An arginine on one helix of the target, an ANTAR domain-containing protein from Streptomycetaceae, meets three side chains of the starting binder: two acids pair with its charge, and a leucine rests against it. The binder is a 74-residue minibinder that makes most of its contacts through its third helix. All structures and binding outcomes described here are computed, not measured.

Target sequence: MELRARNEQLGRALASRAEIDQARGMVMALAPCSSDRAWDLLVDVSQHCNIKLRDVAAALVATTEDQTLPQPIRRELRQALRHLQATGRR

Starting binder sequence: SVMTDIAQVLKDYEKEAQKEVKKAKDNGESMQAAGLKVLHKYAKKVDAIPGITEDQALLTLLKMLGILRDIINQ

In silico complex, binder last:
């Protein structure tokens, strides 16, 4: 029915938000940096990879489950972290 | 080898992270802060591994974060 489909769609949207929040926490730990800087980093990686933010976040969170990080995301994440350390200082 | 050195760092890291997180929990202190302190200590050791690539170092740090989450959630 329509209600069941809507509820499932809403559940997926909420789960996607939770993964982005988890990925942001991971970046905050890795850099380290503020929550706003971690957000900007993830958006930057998403834009450079041309991969949706939710998919970047899901891939990053999946590394806690022993999954590898896809090469394009890994490369851009490495460069973004390096850039943050060289210029961002927070 | 680089792979053998990474494995050793991860073993040492997990052992110390387990100890420090448990100590923080027992003292009512932040487990996350204690674990991150250990993580950053070992991140320097990872960067110091002869012949390690930036790619290998990043993947090792991501593994260390996963280990820390498991420790905190047990």
């Amino acid at each position: 029915m329509e209600l069941r489909a809507r509820n499932e769609q809403l559940g997926r949207a909420l789960a996607s938000r939770a993964e982005i929040d988890q990925a942001r926490g991971m970046v905050m730990a890795l850099a380290p940096c503020s929550s706003d800087r971690a957000w900007d980093l993830l958006v930057d990686v998403s834009q450079h990879c041309n991969i949706k933010l939710r998919d970047v976040a899901a891939a990053l969170v999946a590394t806690t489950e022993d999954q590898t990080l896809p090469q394009p995301i890994r490369r851009e994440l490495r460069q973004a972290l390096r850039h943050l350390q060289a210029t961002g200082r927070r | 080898s680089v792979m053998t050195d990474i494995a050793q760092v991860l073993k040492d890291y997990e052992k110390e992270a387990q100890k420090e997180v448990k100590k923080a929990k027992d003292n009512g202190e932040s487990m996350q802060a204690a674990g991150l302190k250990v993580l950053h200590k070992y991140a320097k050791k990872v960067d110091a591994i002869p012949g390690i690539t930036e790619d290998q170092a990043l993947l090792t740090l991501l593994k260390m974060l996963g280990i820390l989450r498991d420790i905190i959630n047990q």

## Variant 1: D55N

The binder's Asp55, on helix 3, forms salt bridges with target Arg74 and Arg78. Against the starting design, D55N is predicted to bind more weakly. No reliable pose emerges, but asparagine is similar in size and neutral, so the lost charge is the likely cause.

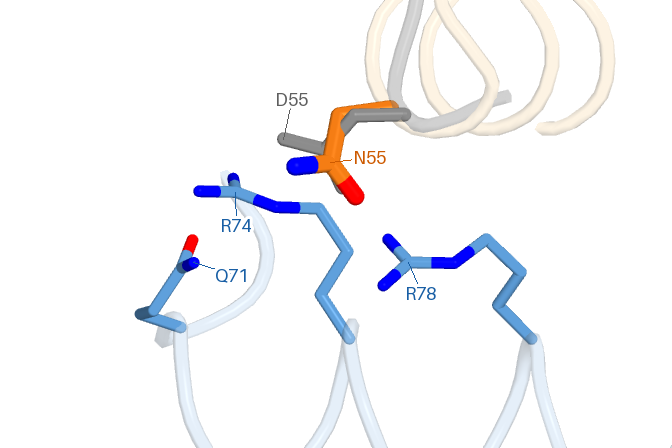
D55N laid onto the earlier pose, with the old side chain gray, the new one orange, and target Gln71, Arg74 and Arg78 blue. In every panel, a dashed line is a polar contact in that particular model; a bond that most other predictions lack is treated as absent in the text.

## Variant 2: L58D

Binder Leu58 rests against target Arg74, Leu77 and Arg78. The thing to know about L58D is that it weakens the predicted interaction. The pose is uncertain. Despite the nearby positive charges, this spot probably favors a nonpolar group against Leu77 and the arginine stems.

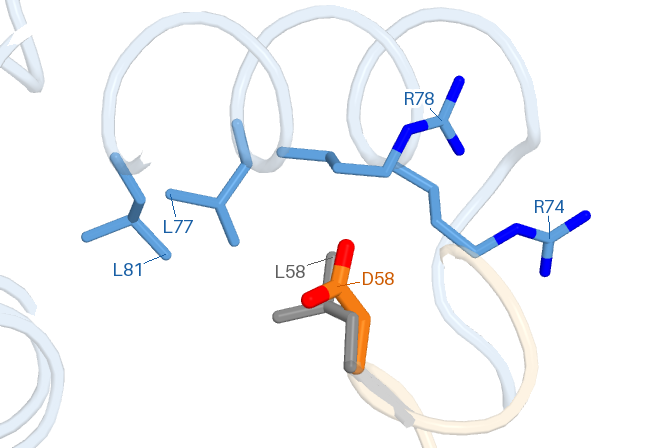
L58D laid onto the earlier pose, with target Arg74, Leu77, Arg78 and Leu81.

## Variant 3: L58Q and L61W

Glutamine replaces the same leucine, while tryptophan replaces binder Leu61, which grazes target Leu30. Once both are introduced, the design becomes a weaker binder in the prediction. It has no dependable pose, and the two effects cannot be separated.

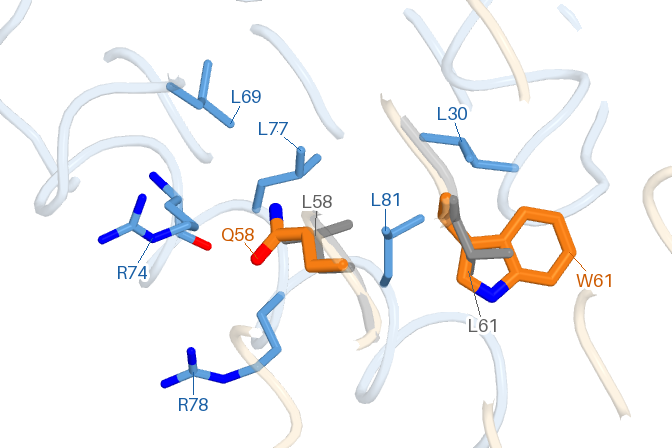
L58Q and L61W laid onto the earlier pose, with target residues including Leu30, Arg74, Leu77 and Arg78.

## Variant 4: D70R

Binder Asp70 makes no lasting target contact. The D70R variant is expected to bind more tightly than the starting design, and becomes the best design so far. Arg70 also lacks a steady partner, although binder Leu62 shifts from target Leu60 to Leu30. The contacts do not explain the gain.

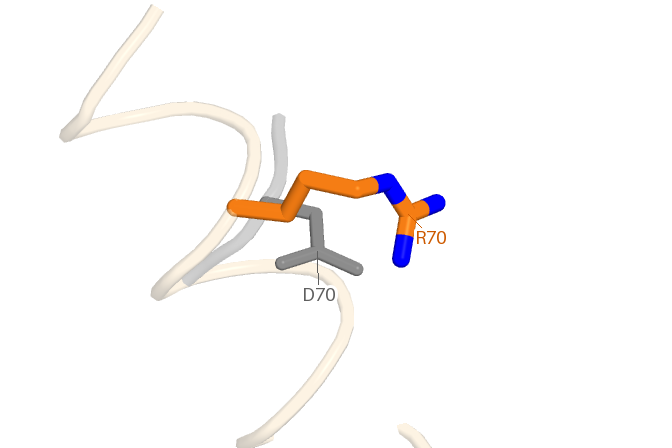
D70R, with no target residue near enough to draw.

## Variant 5: L65R

Binder Leu65 lies against target Met26 and Leu30. L65R appears highly detrimental to predicted binding and is dropped. No pose can be trusted, but a long, charged side chain probably suits this nonpolar patch poorly.

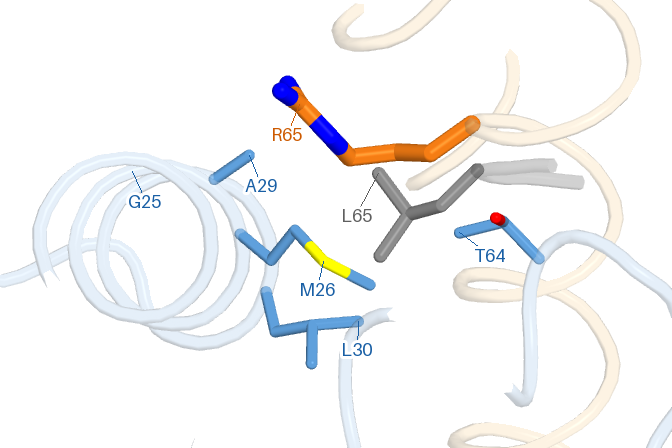
L65R with target Gly25, Met26, Ala29, Leu30 and Thr64.

## Variant 6: L61K

In the best design so far, Leu61 leans on target Leu30. The L61K variant is predicted to gain affinity, and is carried forward. Lys61 keeps that contact, while binder Leu62 loses its own with Leu30. Lysine's flexible stem may cover the target leucine while its charged tip reaches water.

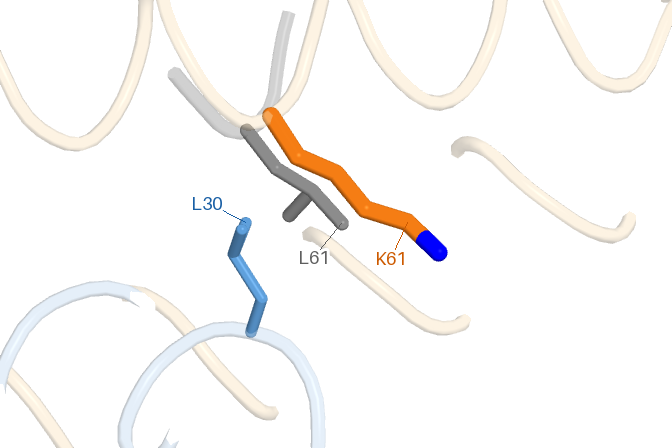
L61K beside target Leu30.

## Variant 7: L39F

Leu39, on binder helix 2, only brushes target Ala29. Against the best design so far, L39F gives far stronger computed binding and is kept. Both Phe39 and binder Leu65 now press on Ala29. The larger ring plausibly fills space beside the small alanine.

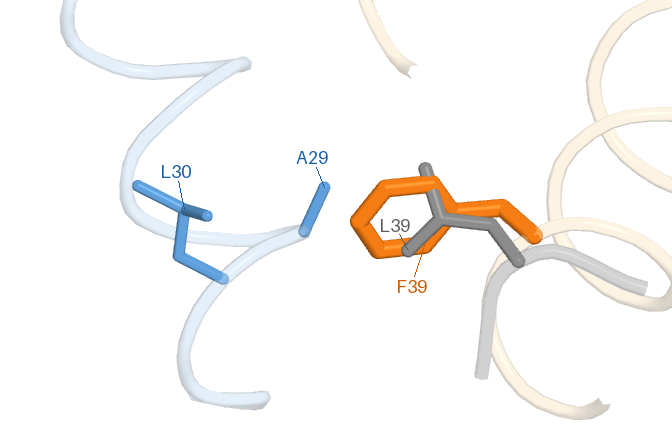
L39F with target Ala29 and Leu30.

## Variant 8: L65P

Binder Leu65 now covers target Met26, Ala29 and Leu30. The main point about L65P is that it greatly weakens the modelled interaction, so leucine stays. Proline reaches only Met26, and binder Leu58 also loses contact with Leu30. Reduced coverage probably outweighs the contacts gained elsewhere, and proline may distort the helix.

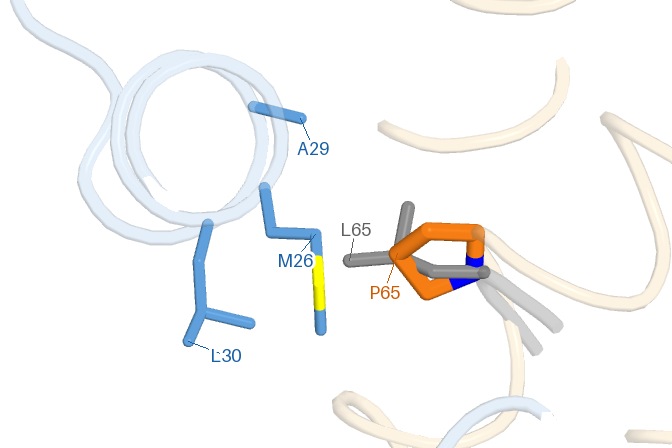
L65P with target Met26, Ala29 and Leu30.

## Variant 9: H40F and L58N

Binder His40 hydrogen-bonds to the backbone of target Ala29, and binder Leu58 sits against target Leu30, Leu77 and Arg78. Once H40F and L58N are introduced, predicted binding becomes weaker, and neither is kept. Phe40 contacts target Leu10 and Ala29, Asn58 scarcely reaches the target, and binder Asp55 loses its bridge to Arg74. Harm from L58N would agree with L58D, but H40F may contribute.

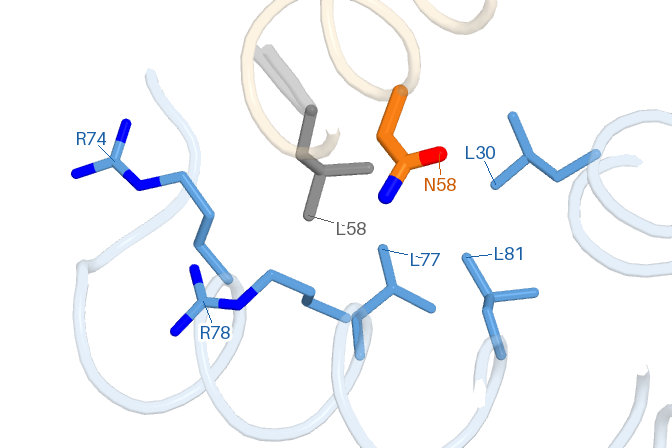
L58N with target Leu30, Arg74, Leu77, Arg78 and Leu81.

## Variant 10: L59M and R69K

Binder Leu59 touches target Arg74, and binder Arg69 hydrogen-bonds to target Gln22. By prediction, the variant with L59M and R69K should bind more tightly than the best design so far, so both are retained. The old contacts persist, while Met59 adds target Leu69 and Lys69 adds packing and a hydrogen bond with target Thr64. Either replacement, or both, could be responsible.

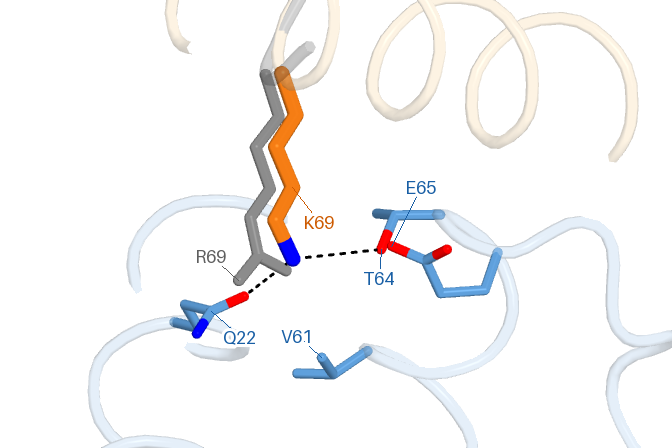
R69K with target Gln22, Val61, Thr64 and Glu65.

## Variant 11: M59E

Binder Met59 spans target Leu69 and Arg74. M59E appears largely inconsequential for predicted binding, and methionine stays. Glu59 has no steady partner, and the salt bridges from binder Asp55 to target Arg74 and binder Lys63 to target Asp66 disappear. A new one between binder Lys69 and target Glu65 may compensate.

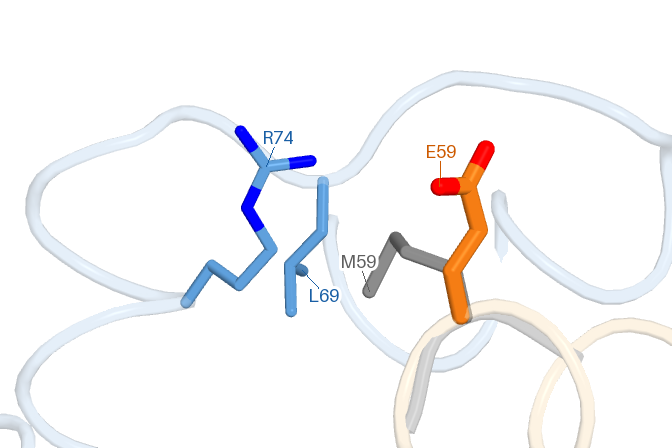
M59E with target Leu69 and Arg74.

## Variant 12: F39I

Binder Phe39 rests on target Ala29. The F39I variant is expected to lose affinity and is set aside. Ile39 makes no stable target contact, although binder Leu36 now meets Ala29. Like the original leucine, isoleucine probably lacks the ring's reach.

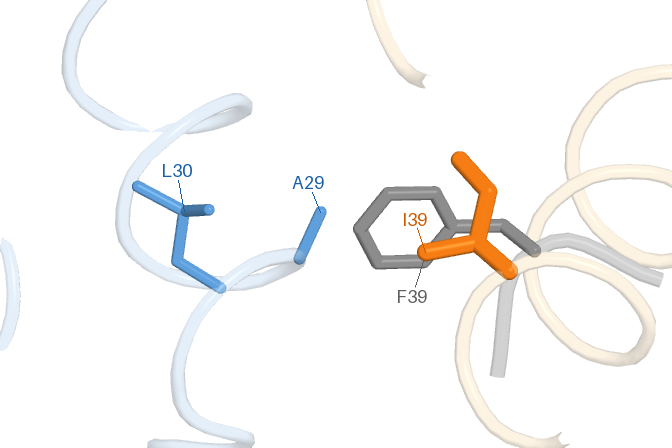
F39I with target Ala29 and Leu30.

## Variant 13: G66T

Binder Gly66 lightly touches target Thr64. Compared with the best design so far, G66T gives far weaker computed binding, so glycine remains. Thr66 contacts Thr64 and hydrogen-bonds to the backbone of target Thr63. However, binder Leu62 loses target Leu60 and Thr63, and binder Lys69 loses target Gln22. The added bulk may keep the helices from seating closely.

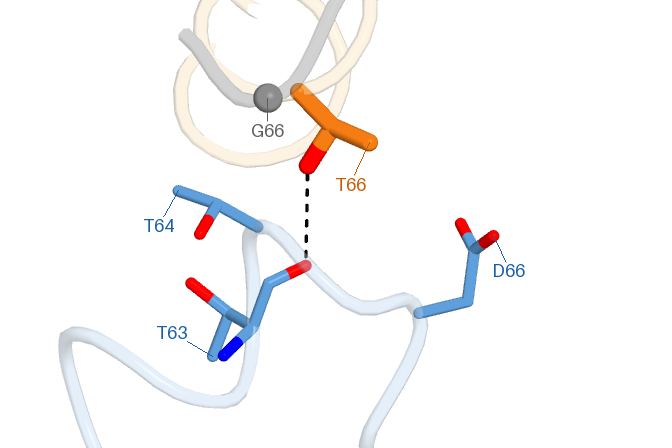
G66T with target Thr63, Thr64 and Asp66.

## Variant 14: K61I

Binder Lys61 lies along target Leu30. What matters about K61I is that it sharply weakens the predicted interaction, so lysine is retained. Ile61 still meets Leu30, but binder Asp55 loses its packing against target Arg78, and binder Lys69 its hydrogen bond to target Thr64. Since leucine also trails lysine, charge or flexibility may matter here.

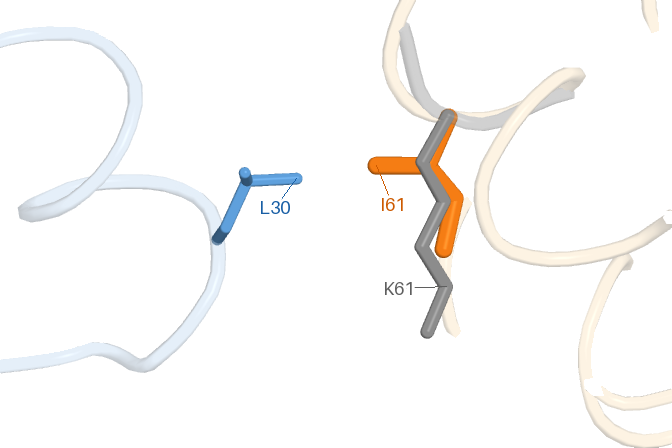
K61I beside target Leu30.

## Variant 15: Q18R

Gln18, on binder helix 1, has no consistent target contact. Once Q18R is introduced, the binder is predicted to be neither appreciably tighter nor weaker, and glutamine stays. Arg18 finds no partner either, presumably because it lies away from the interface.

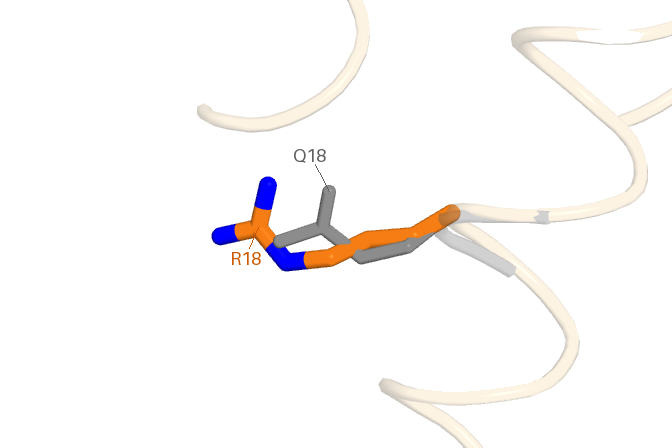
Q18R, with no target residue near enough to draw.

## Variant 16: F39V and K61L

Binder Phe39 and Lys61 contact target Ala29 and Leu30, respectively. The variant with F39V and K61L is expected to bind far less tightly than the best design so far. Val39 loses steady contact, Leu61 keeps Leu30, and binder Lys69 loses its hydrogen bond to target Thr64. Earlier variants suggest that both replacements hurt, though their shares are unknown.

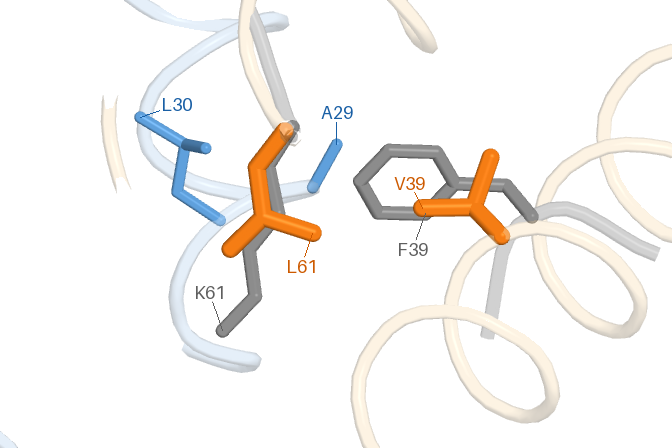
F39V and K61L with target Ala29 and Leu30.

## What the target wants

The best design overall is variant 10, which carries L39F, L59M, L61K, R69K and D70R. It has a confidently modelled interface and is predicted to bind far better than the start.

Final binder sequence: SVMTDIAQVLKDYEKEAQKEVKKAKDNGESMQAAGLKVFHKYAKKVDAIPGITEDQALMTKLKMLGILKRIINQ

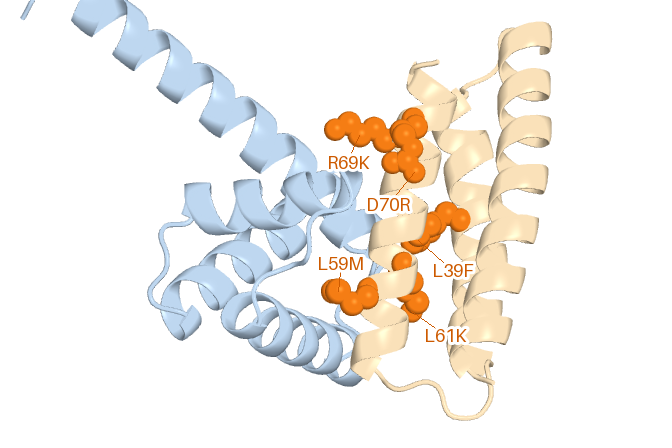
The final complex, with the target pale blue, the binder pale orange, and side chains that differ from the start as orange spheres.

The predictions favor covering the target's Met26, Ala29 and Leu30 with leucine at binder position 65 and phenylalanine at 39, with lysine at 61 alongside. They also favor leucine at binder position 58, against target Leu30, Leu77 and Arg78, and aspartate at 55 to pair with target Arg74 and Arg78. Binder position 66 seems to need glycine's small size. Binder Arg70 is preferred for unclear reasons, while Met59 and Lys69 are supported only as a pair, and position 59 tolerates glutamate.

The predictions argue against neutralizing binder position 55, making 58 polar, placing arginine or proline at 65, or using smaller aliphatic residues at 39. They also disfavor leucine or isoleucine at 61 and threonine at 66, even though the threonine adds a hydrogen bond.